Interviewer: A phenylalanine near the start of the target's chain sits among side chains from two binder helices. The target is an HPt domain-containing protein from Erythrobacteraceae, possibly just one domain of it: MKPFDERMDALRTRFITRARTEIAALREAHRQHDEPAMRKIAHSLAGNAGLFGWPDLSARARELEDALVQPASQDEVESRLEAVMAEMPR

The starting design is a 79-residue minibinder: SEEEEEEEELIEKFKKLLRKLEDKADNGGILSIEEVKLMMKFLKKMRELGVPPSDEDREEFFKILDYYLDQKDLESEDQ

The two are predicted to dock like this:
Amino acid sequence: MKPFDERMDALRTRFITRARTEIAALREAHRQHDEPAMRKIAHSLAGNAGLFGWPDLSARARELEDALVQPASQDEVESRLEAVMAEMPR
Amino acid sequence: SEEEEEEEELIEKFKKLLRKLEDKADNGGILSIEEVKLMMKFLKKMRELGVPPSDEDREEFFKILDYYLDQKDLESEDQ
Repeated sequence: MKPFDERMDALRTRFITRARTEIAALREAHRQHDEPAMRKIAHSLAGNAGLFGWPDLSARARELEDALVQPASQDEVESRLEAVMAEMPR
Repeated sequence: SEEEEEEEELIEKFKKLLRKLEDKADNGGILSIEEVKLMMKFLKKMRELGVPPSDEDREEFFKILDYYLDQKDLESEDQ
């Protein structure tokens, strides 16, 4: 594997490690009923996950952001939040 | 040739963007996702055309990505 690809893979991994912290913050914002914070975090996650090669996480985060903007029901928001968490590697 | 001119223009645009983003990072500025996206788009196209960045430009590219990921708030554009 070329050094360039190894460094890109390291960045992809570094991003997902950071994303765990962002998702913890997302869950806390949900518990606090802080929808502006949830929207900000979901928006950032959607864009950056796509940029760093996590397209399914990006898509689920976009769907959550959309649900918050409409707004959708609390049940749907919770379902979309769970879908975001389900895209995280174990 | 026309292909050579297109490749040289792409490389020049990439170098200009790298210098801009490196200067911004060196001065503590906030890099937006759109700026980083553009930088990665140029590099992807260069690699597809078989014109990899120089060693110096490659190192600058990764310095900028490292800086971006170290930013406290990746939502640097207002939304």

How do they meet?

Designer: That residue, target Phe4, lies against binder helices 2 and 3. Helix 2 also covers target Leu51, while helix 3 runs past target Leu11, Phe52, Arg7, Arg14 and Arg18. Every structure here is predicted, and every outcome comes from a computed interface score, with nothing measured in a lab.

Interviewer: The first trial changes binder Phe62 to Asp, Leu74 to Gln and Glu75 to Ser. What happens?

Designer: Phe62 rests against target Phe4, Arg7, Met8 and Leu11, Leu74 meets target Arg18 and Asn48, and Glu75 grazes target Ser44. The variant is far inferior by the score and cannot be placed reliably. A charge in that largely nonpolar patch is a plausible cause, though no substitution is isolated.

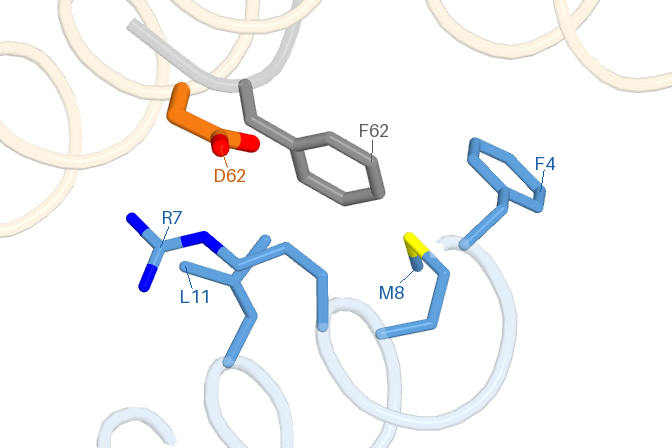
Binder Phe62 (gray) to Asp (orange), with target Phe4, Arg7, Met8 and Leu11 in blue. Each close-up shows one of several predicted models, with close polar atoms joined by dashes; the text follows the consensus of the predictions, so the two can differ.

Interviewer: What about Ile33 to Val, in binder helix 2?

Designer: Ile33 lies on target Gly47 and Asn48. Predicted affinity is lower. Valine touches target Gly47 and Leu51 but misses Asn48, and binder Leu65 and Tyr68 leave target Phe52. The longer side chain probably seats the binder better.

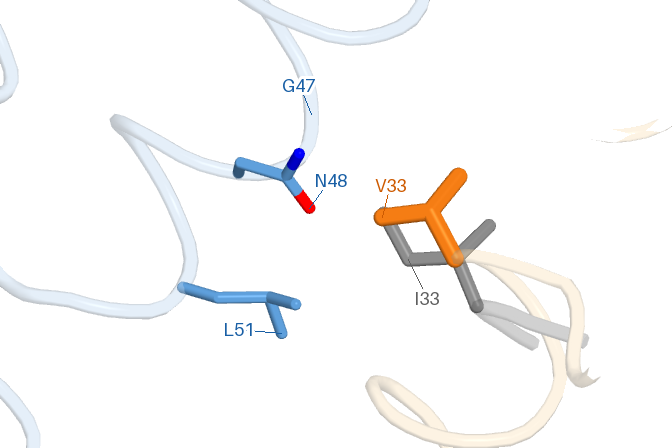
Binder Ile33 to Val, with target Gly47, Asn48 and Leu51.

Interviewer: And binder Asp23 to Lys, Lys72 to Ile and Glu75 to Asp?

Designer: Asp23, in helix 1, has no lasting target contact, Lys72 makes a backbone hydrogen bond with target Arg18, and Glu75 skims target Ser44. The score is about level. Ile72 meets target Asn48 while the other two stay clear, and gains and losses elsewhere may cancel.

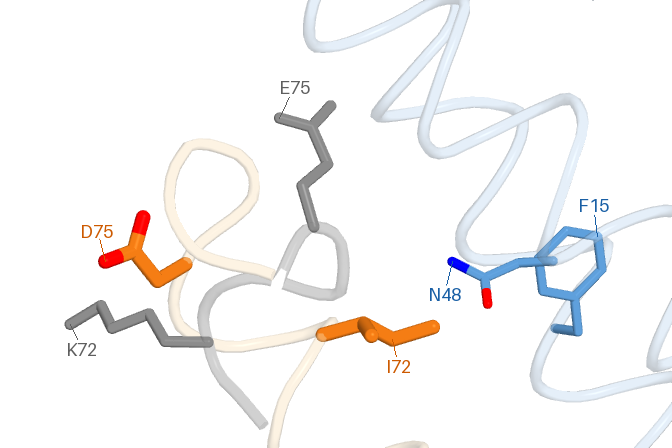
Binder Lys72 to Ile and Glu75 to Asp, with target Phe15 and Asn48 and the old binder overlaid on the new pose.

Interviewer: Gln79 to Asn, at the binder's tip?

Designer: Gln79 has no regular partner on the target. Predicted affinity is essentially unchanged. Asparagine finds none either, which probably explains it.

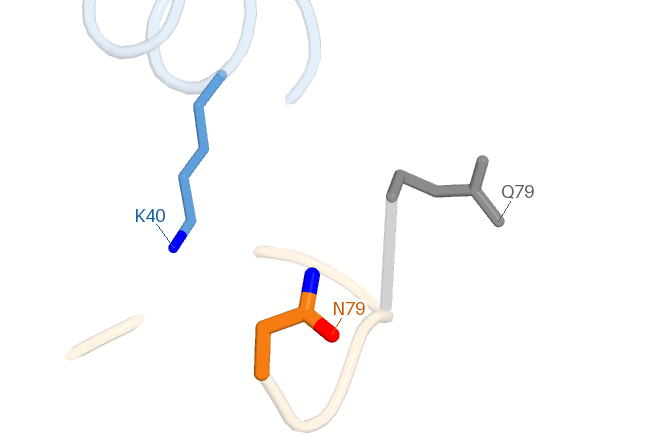
Binder Gln79 to Asn near target Lys40, with the old binder overlaid on the new pose.

Interviewer: Asp73 to Ala, in binder helix 3?

Designer: Asp73 only brushes target Arg18. The variant scores much like the starting design, which remains the incumbent, the best so far. Alanine holds no contact, so the acid seems to contribute little at this stage.

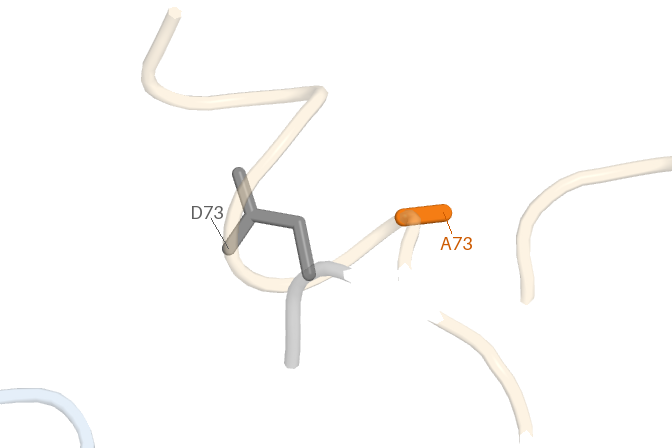
Binder Asp73 to Ala, with the old binder overlaid on the new pose and no target residue near enough to draw.

Interviewer: Leu69 to Gln, on the same helix?

Designer: Leu69 lies among target Leu11, Arg14, Phe15 and Phe52, with a backbone hydrogen bond to Arg18. The substitution is predicted to improve binding and gives a new incumbent. Glutamine still leans on target Arg14 and Phe52, hydrogen bonds to Arg18 and the backbone of Leu11, and makes a backbone hydrogen bond with Arg14. Its amide likely satisfies polar groups that leucine's side chain cannot. Binder Asp73 also gains a salt bridge to target Arg14.

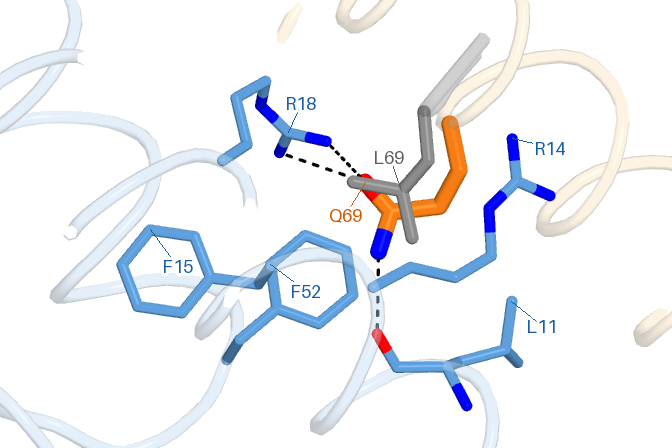
Binder Leu69 to Gln, with target Leu11, Arg14, Phe15, Arg18 and Phe52.

Interviewer: With Gln69 carried forward, what do binder Lys72 to Ile, Asp73 to Glu and Asp78 to Gln do?

Designer: Lys72 now rests on target Arg18, Asp73 pairs with target Arg14 and Arg18, and Asp78 is free of the target. Predicted affinity is much lower. Ile72 and Gln78 hold no contact, Glu73 only grazes target Arg18, and binder Gln69 loses its bonds to both arginines. That looser hold may be the cause.

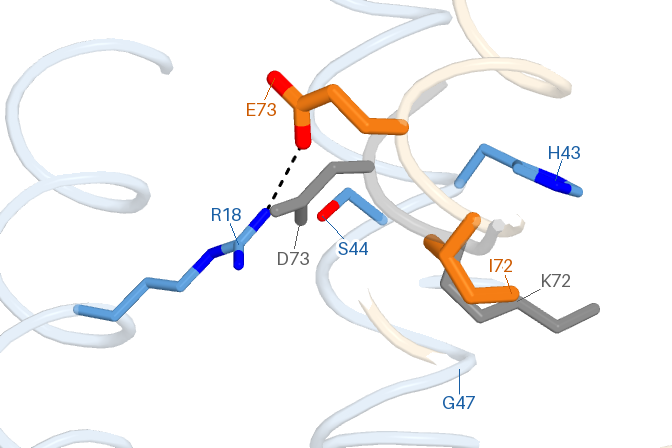
Binder Asp73 to Glu and Lys72 to Ile, with target Arg18, His43, Ser44 and Gly47 and the old binder overlaid on the new pose.

Interviewer: How does binder Gln69 to Met fare?

Designer: Gln69 has those hydrogen bonds to target Leu11, Arg14 and Arg18. By the score, methionine is far inferior. It sits against target Arg14, Phe15 and Phe52 but lacks the bonds to Leu11 and Arg18. With leucine also behind glutamine, the amide appears to matter more than nonpolar bulk.

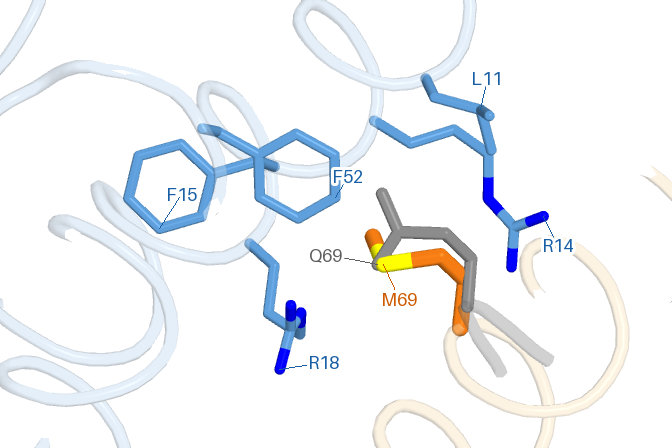
Binder Gln69 to Met, with target Leu11, Arg14, Phe15, Arg18 and Phe52.

Interviewer: Binder Phe62 to Met, Asp66 to Glu and Gln79 to Lys?

Designer: Phe62 covers the patch around target Met8, Asp66 skims target Leu11 and Arg14, and Gln79 now touches target Lys40. Together the substitutions are predicted to impair binding greatly. Met62 keeps the same neighbors, Glu66 pairs with target Arg7 and meets Leu11, and Lys79 disengages. Binder Phe61 and Tyr68 lose target Met8 and Phe52, respectively. A flexible chain may replace the ring poorly, but the other substitutions could be responsible.

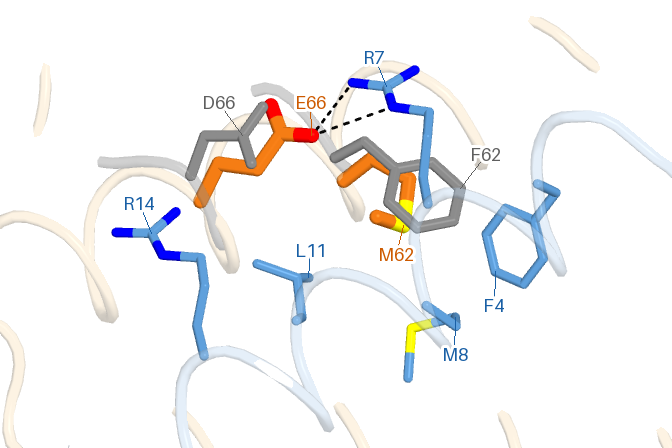
Binder Phe62 to Met and Asp66 to Glu, with target Phe4, Arg7, Met8, Leu11 and Arg14.

Interviewer: Binder Tyr68 to His?

Designer: Tyr68, in helix 3, hydrogen bonds to target Asn48 and lies against Leu51 and Phe52. Predicted affinity is far lower. Histidine merely brushes target Asn48 and Leu51, and is probably too short to supply both the bond and the nonpolar cover.

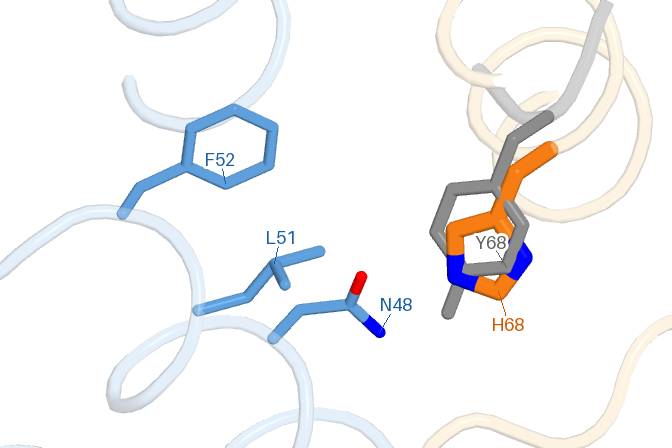
Binder Tyr68 to His, with target Asn48, Leu51 and Phe52.

Interviewer: What of binder Arg58 to His, Lys72 to Arg and Gln79 to Leu?

Designer: They touch target Phe4, Arg18 and Lys40, respectively. The variant roughly ties with the incumbent. His58 stays on target Phe4, and Leu79 reaches target Glu22 and Ala25. Arg72 gains a salt bridge to target Glu22 and a hydrogen bond to Ser44, perhaps offset by repulsion from target Arg18.

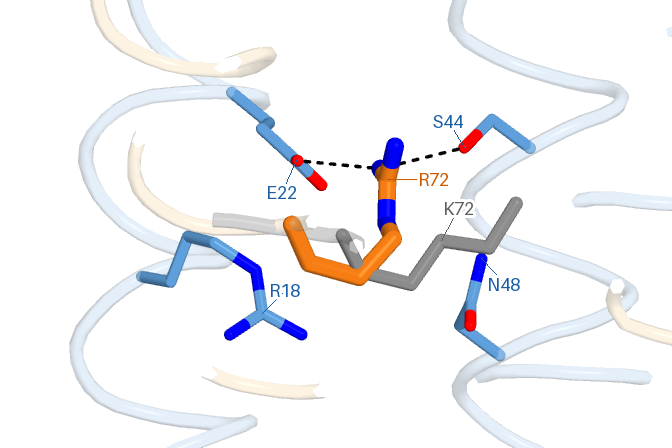
Binder Lys72 to Arg, with target Arg18, Glu22, Ser44 and Asn48.

Interviewer: Binder Glu59 to Asp, Phe61 to Leu and Gln79 to Thr?

Designer: Glu59 pairs with target Arg7, Phe61 contacts target Phe4 and Met8, and Gln79 meets target Lys40. This set is inferior by the score. Asp59 and Thr79 keep those partners, while Leu61 reaches only target Phe4. The lost ring is a suspect, though untested alone.

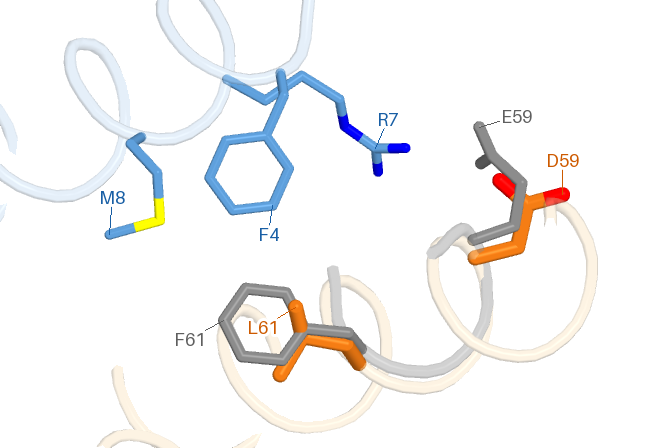
Binder Phe61 to Leu and Glu59 to Asp, with target Phe4, Arg7 and Met8.

Interviewer: And binder Ile33 to Leu, Phe62 to Val and Tyr68 to His?

Designer: Ile33 sits on target Gly47 and Asn48, Phe62 on the target's Phe4 patch, and Tyr68 on target Asn48, Leu51 and Phe52. Predicted affinity is much lower, and no dependable arrangement emerges. His68 is already costly alone, so the other two cannot be judged.

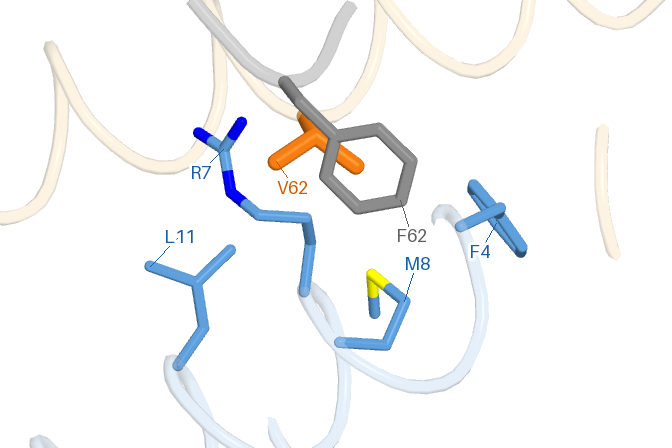
Binder Phe62 to Val, with target Phe4, Arg7, Met8 and Leu11.

Interviewer: Binder Arg58 to Leu?

Designer: Arg58, in helix 3, leans on target Phe4. The score hardly moves. Leucine touches the same ring, as histidine does, suggesting that this contact needs no charge.

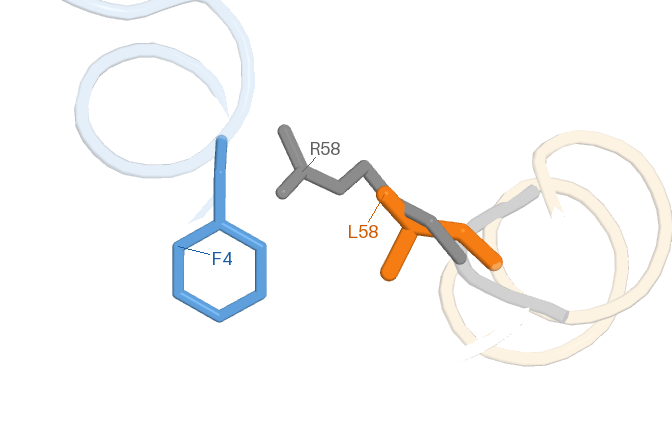
Binder Arg58 to Leu, with target Phe4.

Interviewer: Binder Val36 to Asp, Lys72 to Gln and Asp73 to Pro?

Designer: Val36, in helix 2, contacts target Leu51, Lys72 meets target Arg18, and Asp73 bridges target Arg14 and Arg18. The variant is far inferior by the score, with no trustworthy placement. A charge against leucine or a proline distorting helix 3 could each account for it.

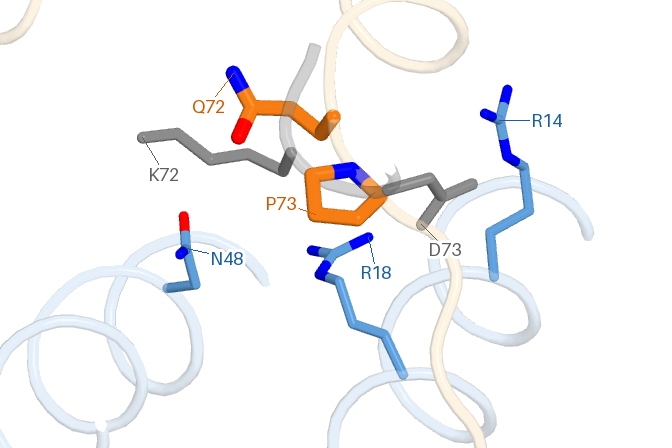
Binder Asp73 to Pro and Lys72 to Gln, overlaid on the earlier design's pose, with target Arg14, Arg18 and Asn48.

Interviewer: How about binder Asp66 to Glu, Tyr68 to Lys and Ser76 to Ala?

Designer: Asp66 grazes target Leu11 and Arg14, Tyr68 spans target Asn48, Leu51 and Phe52, and Ser76 touches target Arg18. The combination is predicted to impair binding severely. Glu66 pairs with target Arg7, but Lys68 only skims target Asn48 and Leu51, and Ala76 brushes target His43. Binder Gln69 also loses its arginine bonds. The missing tyrosine likely contributes, given the histidine result.

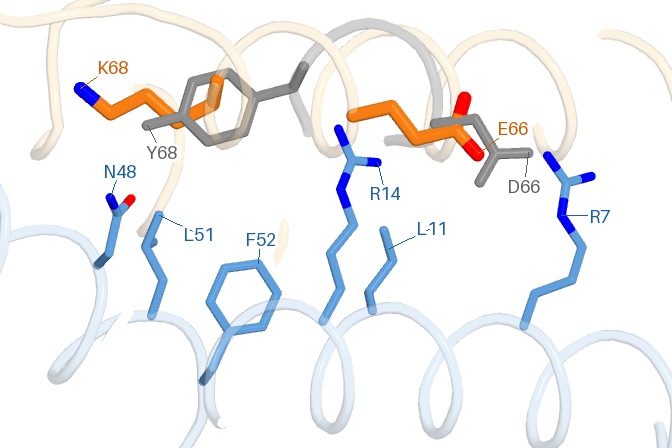
Binder Tyr68 to Lys and Asp66 to Glu, with target Arg7, Leu11, Arg14, Asn48, Leu51 and Phe52.

Interviewer: Binder Glu35 to Asp, Asp73 to Glu and Asp78 to Gln?

Designer: Of these, only Asp73 engages the target, at Arg14 and Arg18. Predicted affinity is higher, and all three substitutions enter the incumbent. Glu73 keeps the salt bridge to target Arg14 and rests on Arg18, while Asp35 and Gln78 stay off the target. The contacts do not explain the gain.

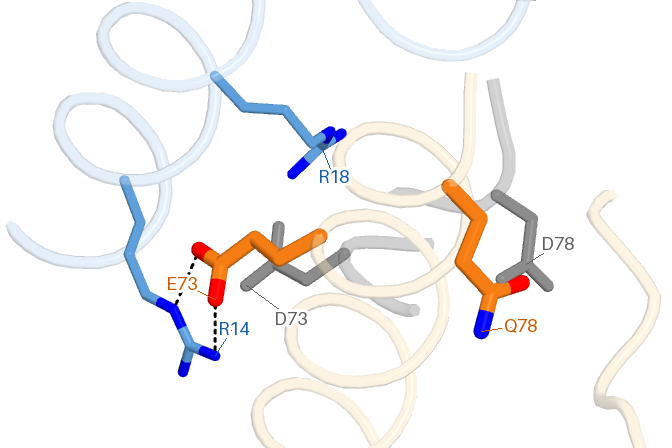
Binder Asp73 to Glu and Asp78 to Gln, with target Arg14 and Arg18.

Interviewer: On that binder, Lys72 to Ile?

Designer: Lys72 lies along target Arg18. Predicted affinity is about the same, so lysine stays. Isoleucine turns to target Asn48, and binder Gln69 trades its hydrogen bond with target Arg18 for one with Arg14, possibly an even exchange. Only binder Asp35 separates this variant from the far inferior one carrying Ile72, Glu73 and Gln78, a gap with no evident structural cause.

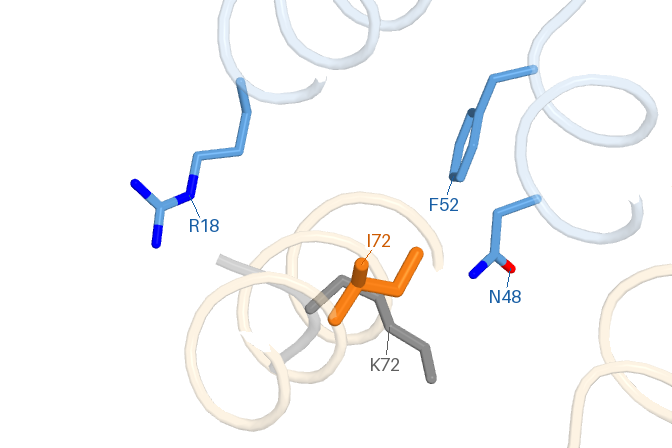
Binder Lys72 to Ile, with target Arg18, Asn48 and Phe52.

Interviewer: Which design is best overall?

Designer: The one with Glu35 to Asp, Leu69 to Gln, Asp73 to Glu and Asp78 to Gln. It is superior to the start by the score, with a confidently predicted interface: SEEEEEEEELIEKFKKLLRKLEDKADNGGILSIEDVKLMMKFLKKMRELGVPPSDEDREEFFKILDYYQDQKELESEQQ

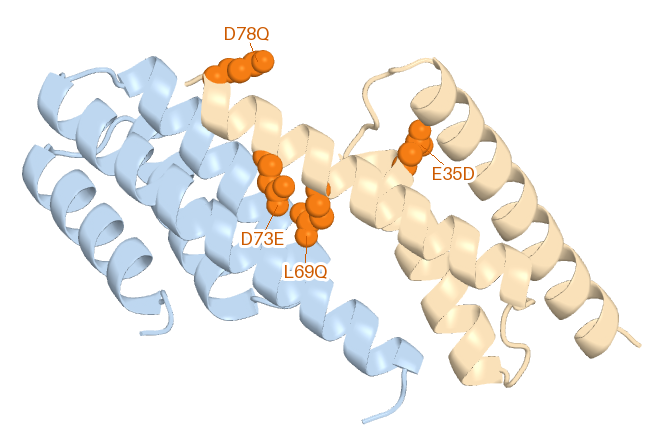
The final complex, with the target pale blue, the binder pale orange and side chains that differ from the start as orange spheres.

Interviewer: What does this target want from a binder?

Designer: The predictions favor nonpolar cover with well-placed hydrogen bonds. Single substitutions support binder Tyr68 across target Asn48, Leu51 and Phe52, binder Gln69 bonding to target Arg18 and the Leu11 backbone, and binder Ile33 over target Gly47 and Asn48. Combined trials suggest, less firmly, keeping rings at binder positions 61 and 62 around target Phe4, and a nonpolar residue at binder position 36 against target Leu51.

Acids complement the target's arginines in the best model, with binder Glu59 at target Arg7 and binder Asp66, Asp70 and Glu73 at target Arg14. Binder positions 58 and 79 tolerate variety, as does 72 in some backgrounds.

On the binder, the predictions disfavor valine at 33, histidine at 68 and leucine or methionine at 69. Aspartate at 36 or 62, glutamate at 66, lysine at 68 and proline at 73 also look risky, though each appears only alongside other substitutions.